# Side-chain replacements in a minibinder against RecX

A methionine on the target lay within reach of both interface helices of the binder, in a nonpolar patch flanked by arginines. The target was the regulatory protein RecX from a Chloroflexota bacterium, possibly a single domain of it, and the binder was a 75-residue minibinder. All structures and binding changes were computed from predicted interfaces, and none was measured.

Target sequence: MEHGFLGDQTFAEHYVRRRSRSLGPLAISAELAARGVDRETAERALERLDPHKQLLAAHRLADRLAGNTRYASYRELLHSVGAKLLRRGFPMNVARAVCEGVWRGTGDTPDP

Starting binder sequence: MASKSSSGMTKREQKREFLEEIKMFLKMLRDDLKEAQARIAVNDSEEYKALLIFLKVAIKYYEKQAEKLEKELKQ

Predicted complex (target, then binder):
């Protein structure tokens, strides 16, 4: 990518919109940096990321990762699913919120 | 009246638990970095470059959070 292109902000915003369906902001920031987007441009693009869309993406990933697995404890779920969310660039507060939701979903309707 | 969450833990106990979680994830991220560095030595790609940048940034971010929590807990 050549320096001084007027489209760097537009590129970054489209990149964030596309990638945020499956990645958290820390990973998207790193991908933009690897593609030569300067830090300020990446930060501005990430500021436009909808927090609700971030949570939805993290939840979709967490559901896929948990699958049919039964966890003996919330901590075991967090260390497994939460760790994978962190590896995908979701911040810790998002990963914890998502894992708490998944944990409650697995325990709210037991069979008799 | 002590400040407690719905789990019955005080805010100080919540910070200790959060710090413990951060430390566990830091160990995991550092192991990931070591593995990624070994893999990029064999097969360098744009995706491995982004992974290395991510791991280094994430480790520094969580190191700063752990340091902040450690200082708060030493009161």
């Amino acid at each position: 990518m050549e320096h001084g292109f007027l489209g760097d902000q537009t590129f970054a915003e489209h990149y964030v919109r596309r990638r945020s369906r499956s990645l958290g902001p820390l990973a998207i920031s790193a991908e933009l940096a690897a593609r030569g987007v300067d830090r300020e441009t990446a930060e501005r693009a990430l500021e436009r990321l909808d927090p609700h869309k971030q949570l939805l993406a993290a939840h979709r990933l967490a559901d896929r990762l948990a699958g049919n697995t039964r966890y003996a404890s919330y901590r075991e779920l967090l260390h497994s699913v939460g760790a994978k969310l962190l590896r995908r660039g979701f911040p810790m507060n998002v990963a914890r919120a998502v894992c708490e939701g998944v944990w409650r979903g697995t325990g709210d309707t037991p069979d008799p | 009246m002590a400040s407690k969450s719905s789990s019955g833990m005080t805010k100080r106990e919540q910070k200790r638990e959060f710090l413990e979680e951060i430390k566990m994830f830091l160990k995991m991220l550092r192991d990931d970095l070591k593995e990624a560095q070994a893999r990029i030595a064999v097969n360098d790609s744009e995706e491995y470059k982004a992974l290395l940048i991510f791991l280094k940034v994430a480790i520094k971010y969580y190191e700063k959070q752990a340091e902040k929590l450690e200082k708060e807990l030493k009161q």

The binder's first helix ran along target residues Leu78 to Arg96, including the methionine, Met92. Its second helix covered target Leu26 to Ala34 and also reached Leu86 to Met92. Each mutant was made from, and compared with, the incumbent, meaning the best design up to that point. All replacements were in the binder.

## Phe18Leu

Phe18, in the first helix, lay against target Met92 and Arg96. With leucine there, computed binding was essentially unchanged, and the starting design remained the incumbent. Leu18 touched only Arg96, while binder Lys49 picked up a contact with target Ala34. A smaller nonpolar side chain appeared adequate here.

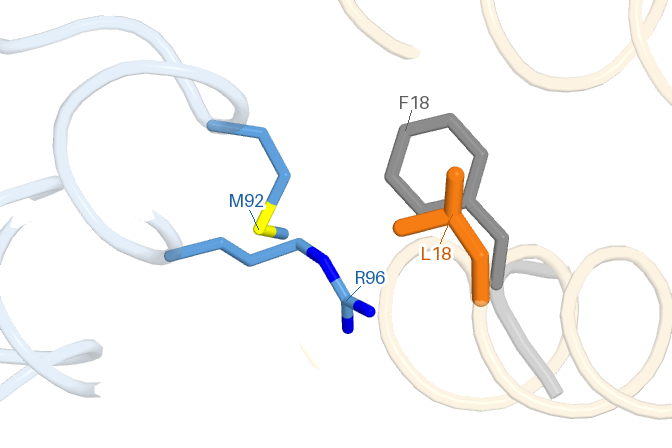
Phe18Leu beside target Met92 and Arg96, with the old side chain in gray, the new one in orange and target residues in blue. The close-ups each come from a single predicted structure, whose polar contacts are dashed; the text goes by what most predictions agree on, which may be fewer bonds.

## Ser3Arg

Ser3, in the N-terminal loop, had no persistent contact with the target. The arginine mutant was predicted to bind worse and was dropped. Arg3 made no lasting contact either, so the contacts did not explain the decline.

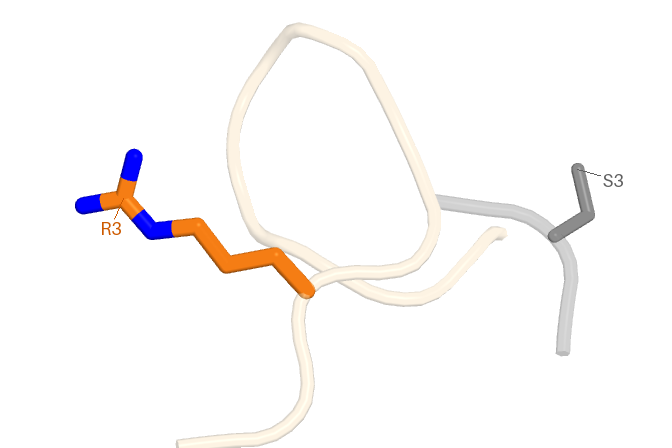
Ser3Arg, with the old binder laid onto the new pose and no target residue close enough to be drawn.

## Phe54Val

Phe54, in the second helix, bridged two stretches of the target, touching Leu26 and Ala27 on one side and Arg87 and Gly89 on the other. Valine made the design a far poorer predicted binder and was rejected. No reliable pose emerged, probably because the short, branched side chain could not fill the space between those stretches.

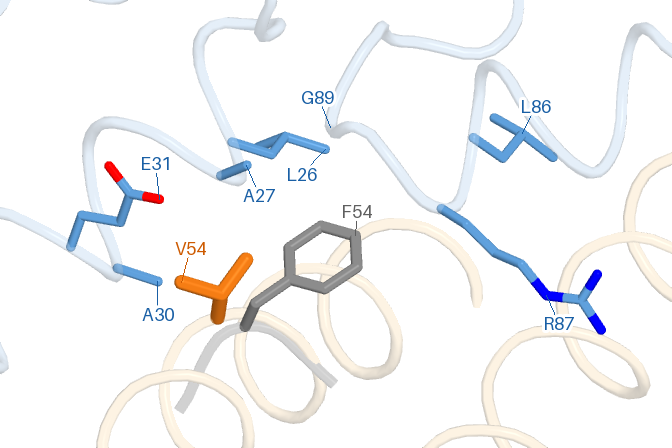
Phe54Val laid onto the earlier pose, among target Leu26, Ala27, Ala30, Glu31, Leu86, Arg87 and Gly89.

## Phe25Asn

The ring of Phe25 rested on a nonpolar surface formed by target Leu78, Gly82, Ala83, Leu86 and Met92. Computed binding fell sharply with asparagine, which was not kept. The mutant could not be placed on the target with confidence. A small polar amide would presumably cover little of this patch and find few hydrogen-bond partners there.

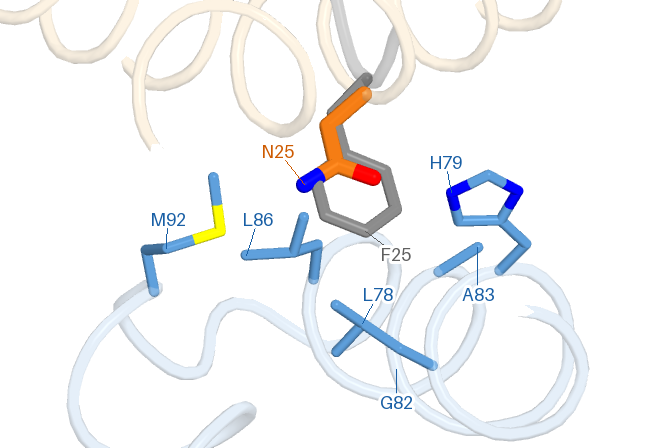
Phe25Asn laid onto the earlier pose, facing target Leu78, His79, Gly82, Ala83, Leu86 and Met92.

## Glu21Ile

Glu21 leaned on target Leu78 and Met92 and formed a salt bridge with Arg96. Isoleucine was expected to reduce affinity, so the incumbent stood. Ile21 retained only the Leu78 contact, and binder Phe18 lost touch with Met92. Removal of the charge pair was a likely cause, perhaps compounded by looser packing.

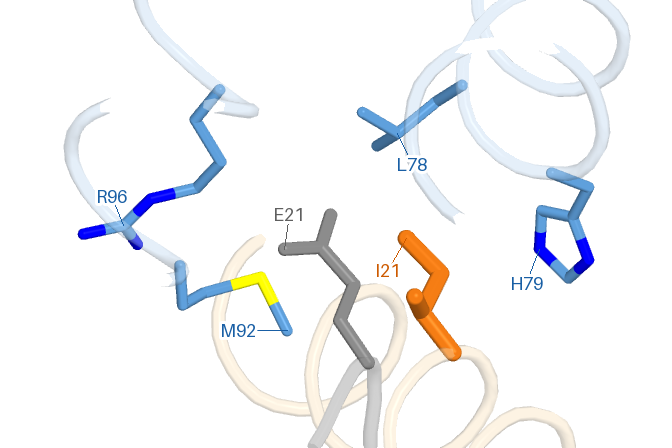
Glu21Ile near target Leu78, His79, Met92 and Arg96.

## Phe18Tyr

This replacement added a hydroxyl to the ring that touched target Met92 and Arg96. The mutant was expected to be a stronger binder and became the incumbent. Tyr18 kept the same partners, with no new hydrogen bond evident. The hydroxyl may have suited the polar surroundings of the arginine, although the contacts alone did not account for the gain.

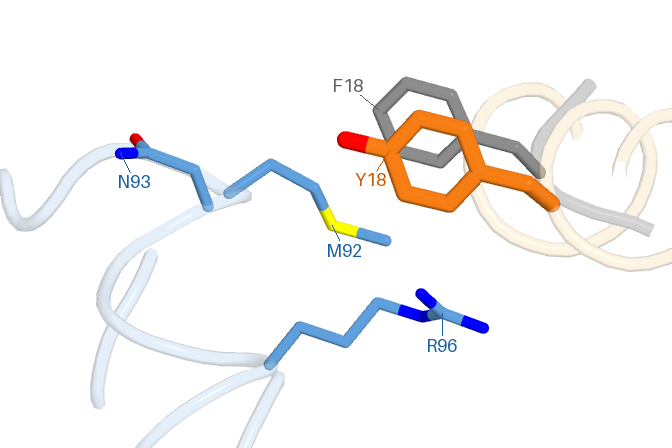
Phe18Tyr beside target Met92, Asn93 and Arg96.

## Val57Asn

Val57, in the second helix, did not consistently touch the target. Computed binding went up with asparagine, which was carried forward alongside Tyr18. Asn57 also lacked a steady partner on the target, leaving the improvement unexplained.

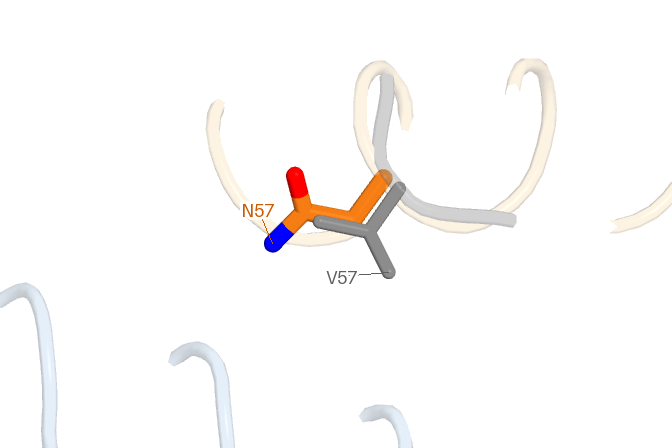
Val57Asn, with no target residue close enough to be drawn.

## Tyr18Arg/Asp32Gly

Tyr18 sat against target Met92 and Arg96, and Asp32 formed a salt bridge with target Arg87. The double mutant was predicted to bind far worse, and neither replacement was retained. Its pose was uncertain. Arg18 might have repelled Arg96, while Gly32 removed a charge pair and could have destabilized the helix, but the two effects could not be separated.

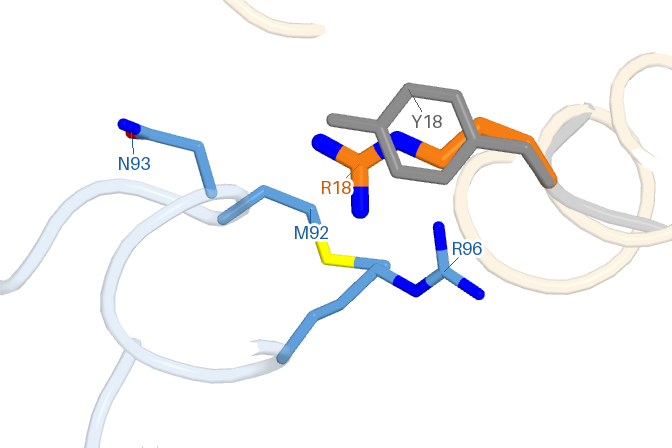
Tyr18Arg from the double mutant, laid onto the earlier pose near target Met92, Asn93 and Arg96.

## Met28Tyr

Met28, in the first helix, lay across target Ala83 and Arg87. Tyrosine was expected to reduce affinity greatly and was discarded. Tyr28 hydrogen-bonded to target His79 but gave up both original contacts, and binder Phe25 lost contact with target Gly82. The rigid ring apparently could not fit where the flexible methionine had, and the new bond did not compensate.

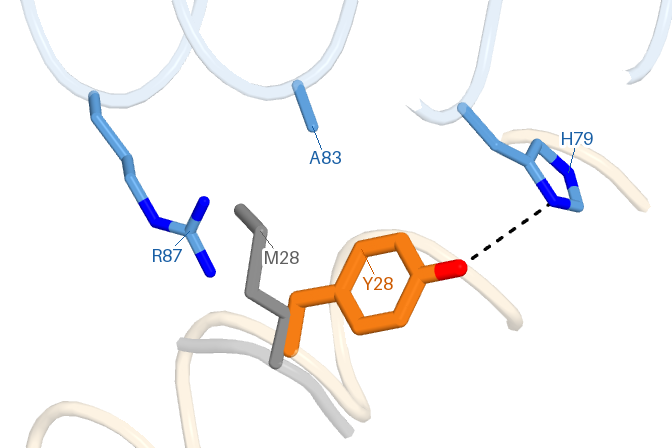
Met28Tyr near target His79, Ala83 and Arg87.

## Asp32Glu

Asp32 was paired with target Arg87 through a salt bridge. Lengthening it to glutamate gave a poorer predicted binder, and aspartate stayed. Glu32 preserved the bridge and also rested against Arg87, but binder Met28 no longer touched that arginine. The longer acid may have disturbed the neighboring packing, suggesting that reach mattered as well as charge.

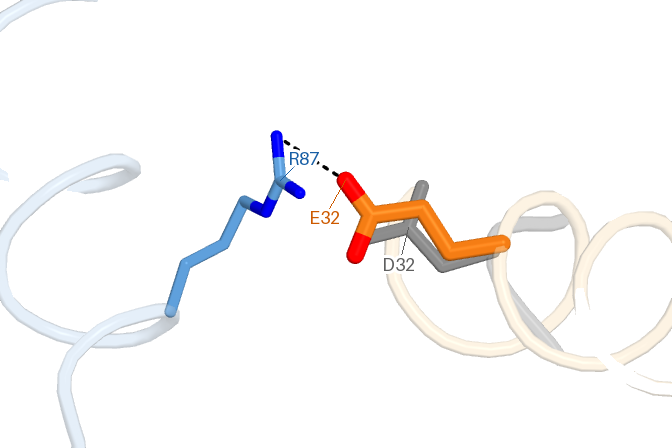
Asp32Glu beside target Arg87.

## Lys49Met

In the incumbent, Lys49 touched target Ala34 and hydrogen-bonded to its backbone. Methionine left computed binding about level and was not adopted. Met49 had no persistent contact with the target, which suggested that the lysine's interactions contributed little, as is common for exposed hydrogen bonds that compete with water.

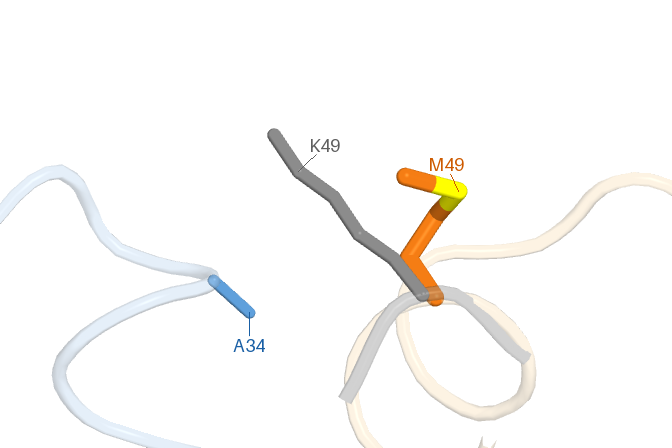
Lys49Met near target Ala34.

## Phe54Leu

Phe54 spanned target Leu26, Ala27, Arg87 and Gly89. The leucine mutant was expected to be a weaker binder and was set aside. Leu54 held on to Leu26 and Ala27 but reached neither Arg87 nor Gly89. Its nonpolar bulk probably replaced part of the ring, consistent with a milder penalty than that of valine.

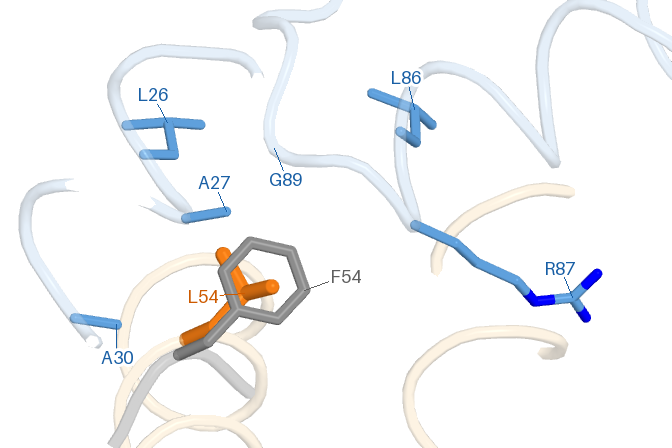
Phe54Leu among target Leu26, Ala27, Ala30, Leu86, Arg87 and Gly89.

## Glu21Leu

Glu21 combined contacts to target Leu78 and Met92 with its salt bridge to Arg96. Computed binding went down with leucine, and the incumbent was unchanged. Leu21 touched all of these residues but could not form the bridge, and binder Phe25 lost contact with target Ala83. Together with the isoleucine result, this pointed to the negative charge as the feature that nonpolar packing could not replace.

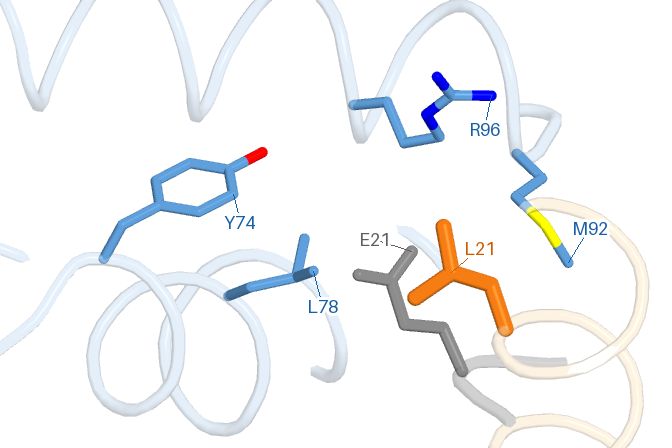
Glu21Leu near target Tyr74, Leu78, Met92 and Arg96.

## Phe54His

Here an imidazole took the place of the phenyl ring between target Leu26/Ala27 and Arg87/Gly89. The mutant was predicted to bind much worse and was rejected. His54 touched Leu26 and Ala27 and hydrogen-bonded to the backbone of target Leu86, but lost the Arg87 and Gly89 contacts. Partly burying a smaller, polar ring probably cost more than that bond returned. The three replacements at this position implied a need for both size and nonpolar character.

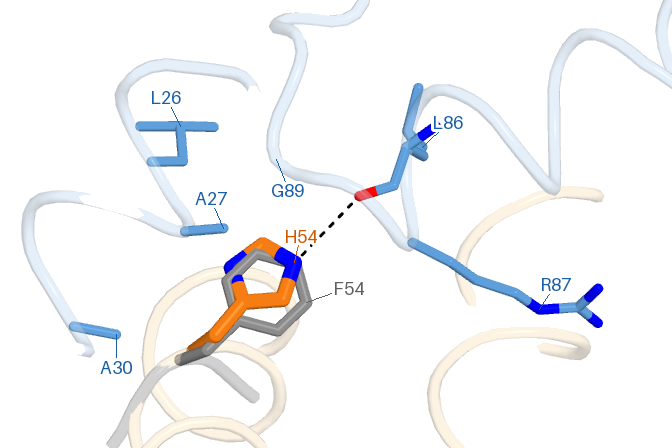
Phe54His among target Leu26, Ala27, Ala30, Leu86, Arg87 and Gly89.

## Ile22Ala

Ile22, in the first helix, only grazed target Met92. Alanine produced a poorer predicted binder and was not carried forward. Ala22 did touch Met92, and binder Met28 gained a contact with target His79, but binder Tyr18 and Glu21 both lost theirs with Met92. The isoleucine's bulk may have helped position the helix and its neighboring side chains.

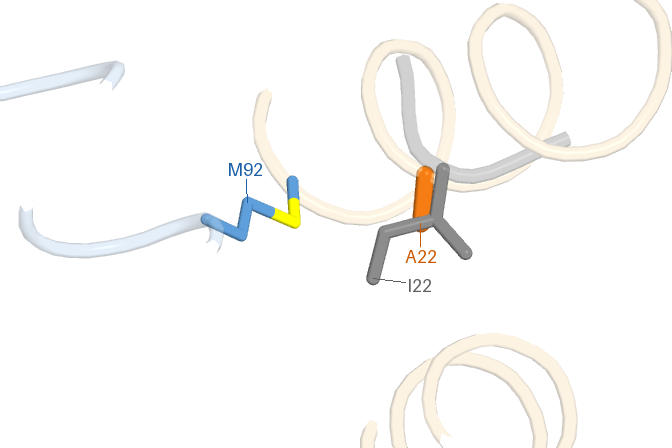
Ile22Ala beside target Met92.

## Lys4Phe/Glu46Val

Neither Lys4, in the N-terminal loop, nor Glu46, in the second helix, had a steady contact with the target. Replacing both was expected to enhance affinity, and this mutant, which retained Tyr18 and Asn57, became the incumbent. Val46 lay against target Ala34 and Arg35, whereas Phe4 made no lasting contact. Added nonpolar packing at the edge of the site was a plausible explanation, but neither replacement was tested alone.

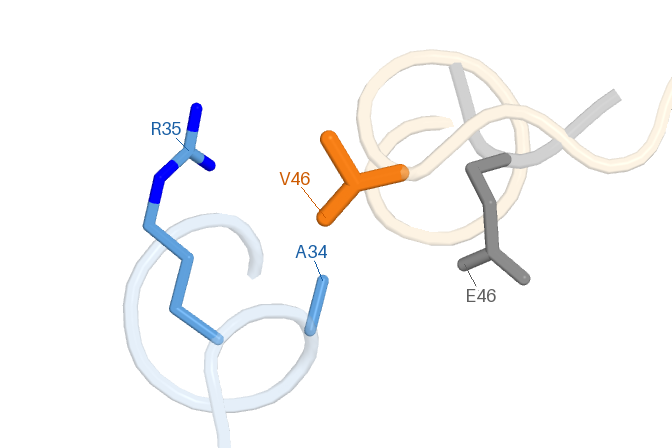
Glu46Val from the double mutant, beside target Ala34 and Arg35.

## Ser3Arg in the Lys4Phe/Glu46Val background

Ser3, now next to Phe4, still had no regular partner on the target. This time arginine made no appreciable difference to computed binding, and serine was kept. Arg3 again formed no steady contact. The earlier penalty may therefore have depended on the background, or reflected uncertainty in modelling a loose terminus.

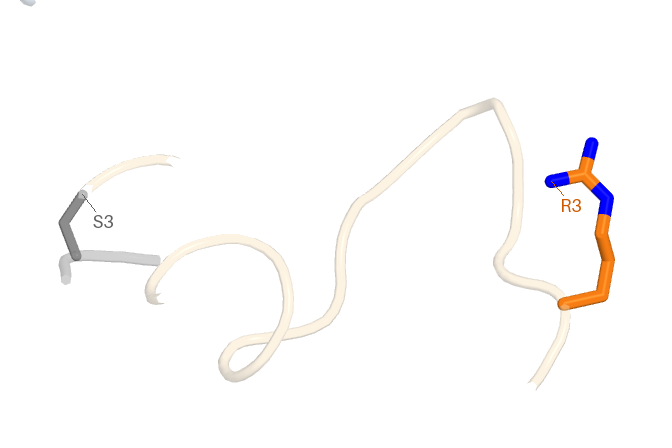
Ser3Arg in the later background, with the old binder laid onto the new pose and no target residue close enough to be drawn.

## Ser5Pro/Glu21Gln

Ser5 made no persistent target contact, while Glu21 touched target Leu78 and Met92 and paired with Arg96. The double mutant was expected to be a far weaker binder and was discarded. No dependable pose was obtained. Glutamine keeps the shape of glutamate without its charge, so the result fitted the other replacements at position 21, although a contribution from the proline could not be excluded.

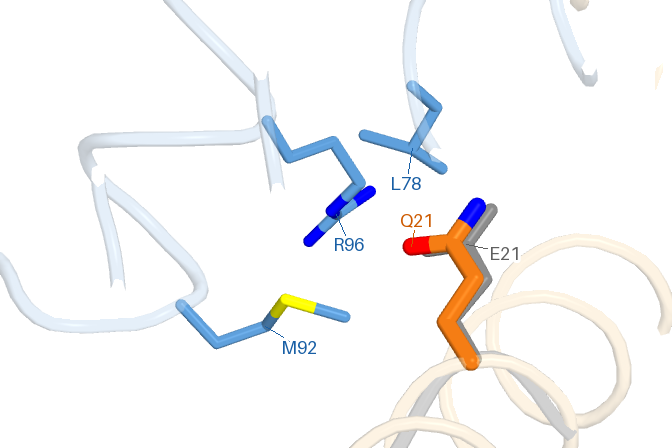
Glu21Gln from the double mutant, near target Leu78, Met92 and Arg96.

## The resulting design

The best design overall was Lys4Phe/Phe18Tyr/Glu46Val/Val57Asn. It was predicted to bind far better than the starting design, with a confidently modelled interface.

Final binder sequence: MASFSSSGMTKREQKREYLEEIKMFLKMLRDDLKEAQARIAVNDSVEYKALLIFLKNAIKYYEKQAEKLEKELKQ

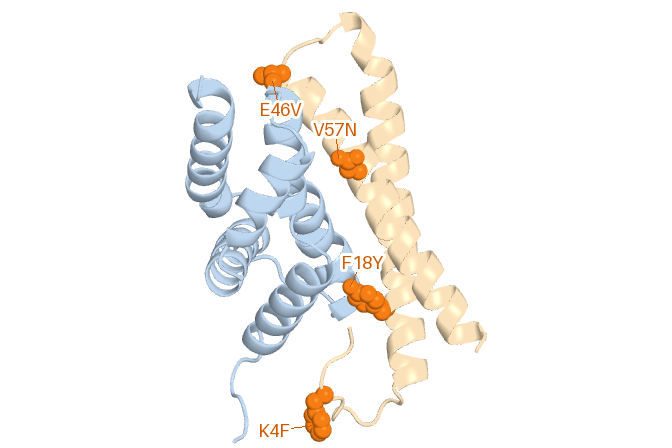
The final complex, with the target in pale blue, the binder in pale orange and side chains that differ from the start as orange spheres.

## What the predictions favored on RecX

The predictions favored two large nonpolar anchors: binder Phe25 on the target patch around Leu78, Leu86 and Met92, and Phe54 between target Leu26/Ala27 and Arg87/Gly89. Around them, they preferred flexible methionine at position 28, isoleucine over alanine at 22, and tyrosine at 18. The target's arginines were best met by acids, with Glu21 facing Arg96 and the shorter Asp32 facing Arg87.

Binder Met24, Ala50, Ile53 and Tyr62 also lined the interface but were never varied. At the periphery, Lys49 appeared dispensable, Val46 was favored in combination with Phe4, and Asn57 helped without an evident contact. The changes to avoid, according to the predictions, were shrinking the anchors or making them polar, removing the charge at position 21, and trading established nonpolar packing for an isolated hydrogen bond.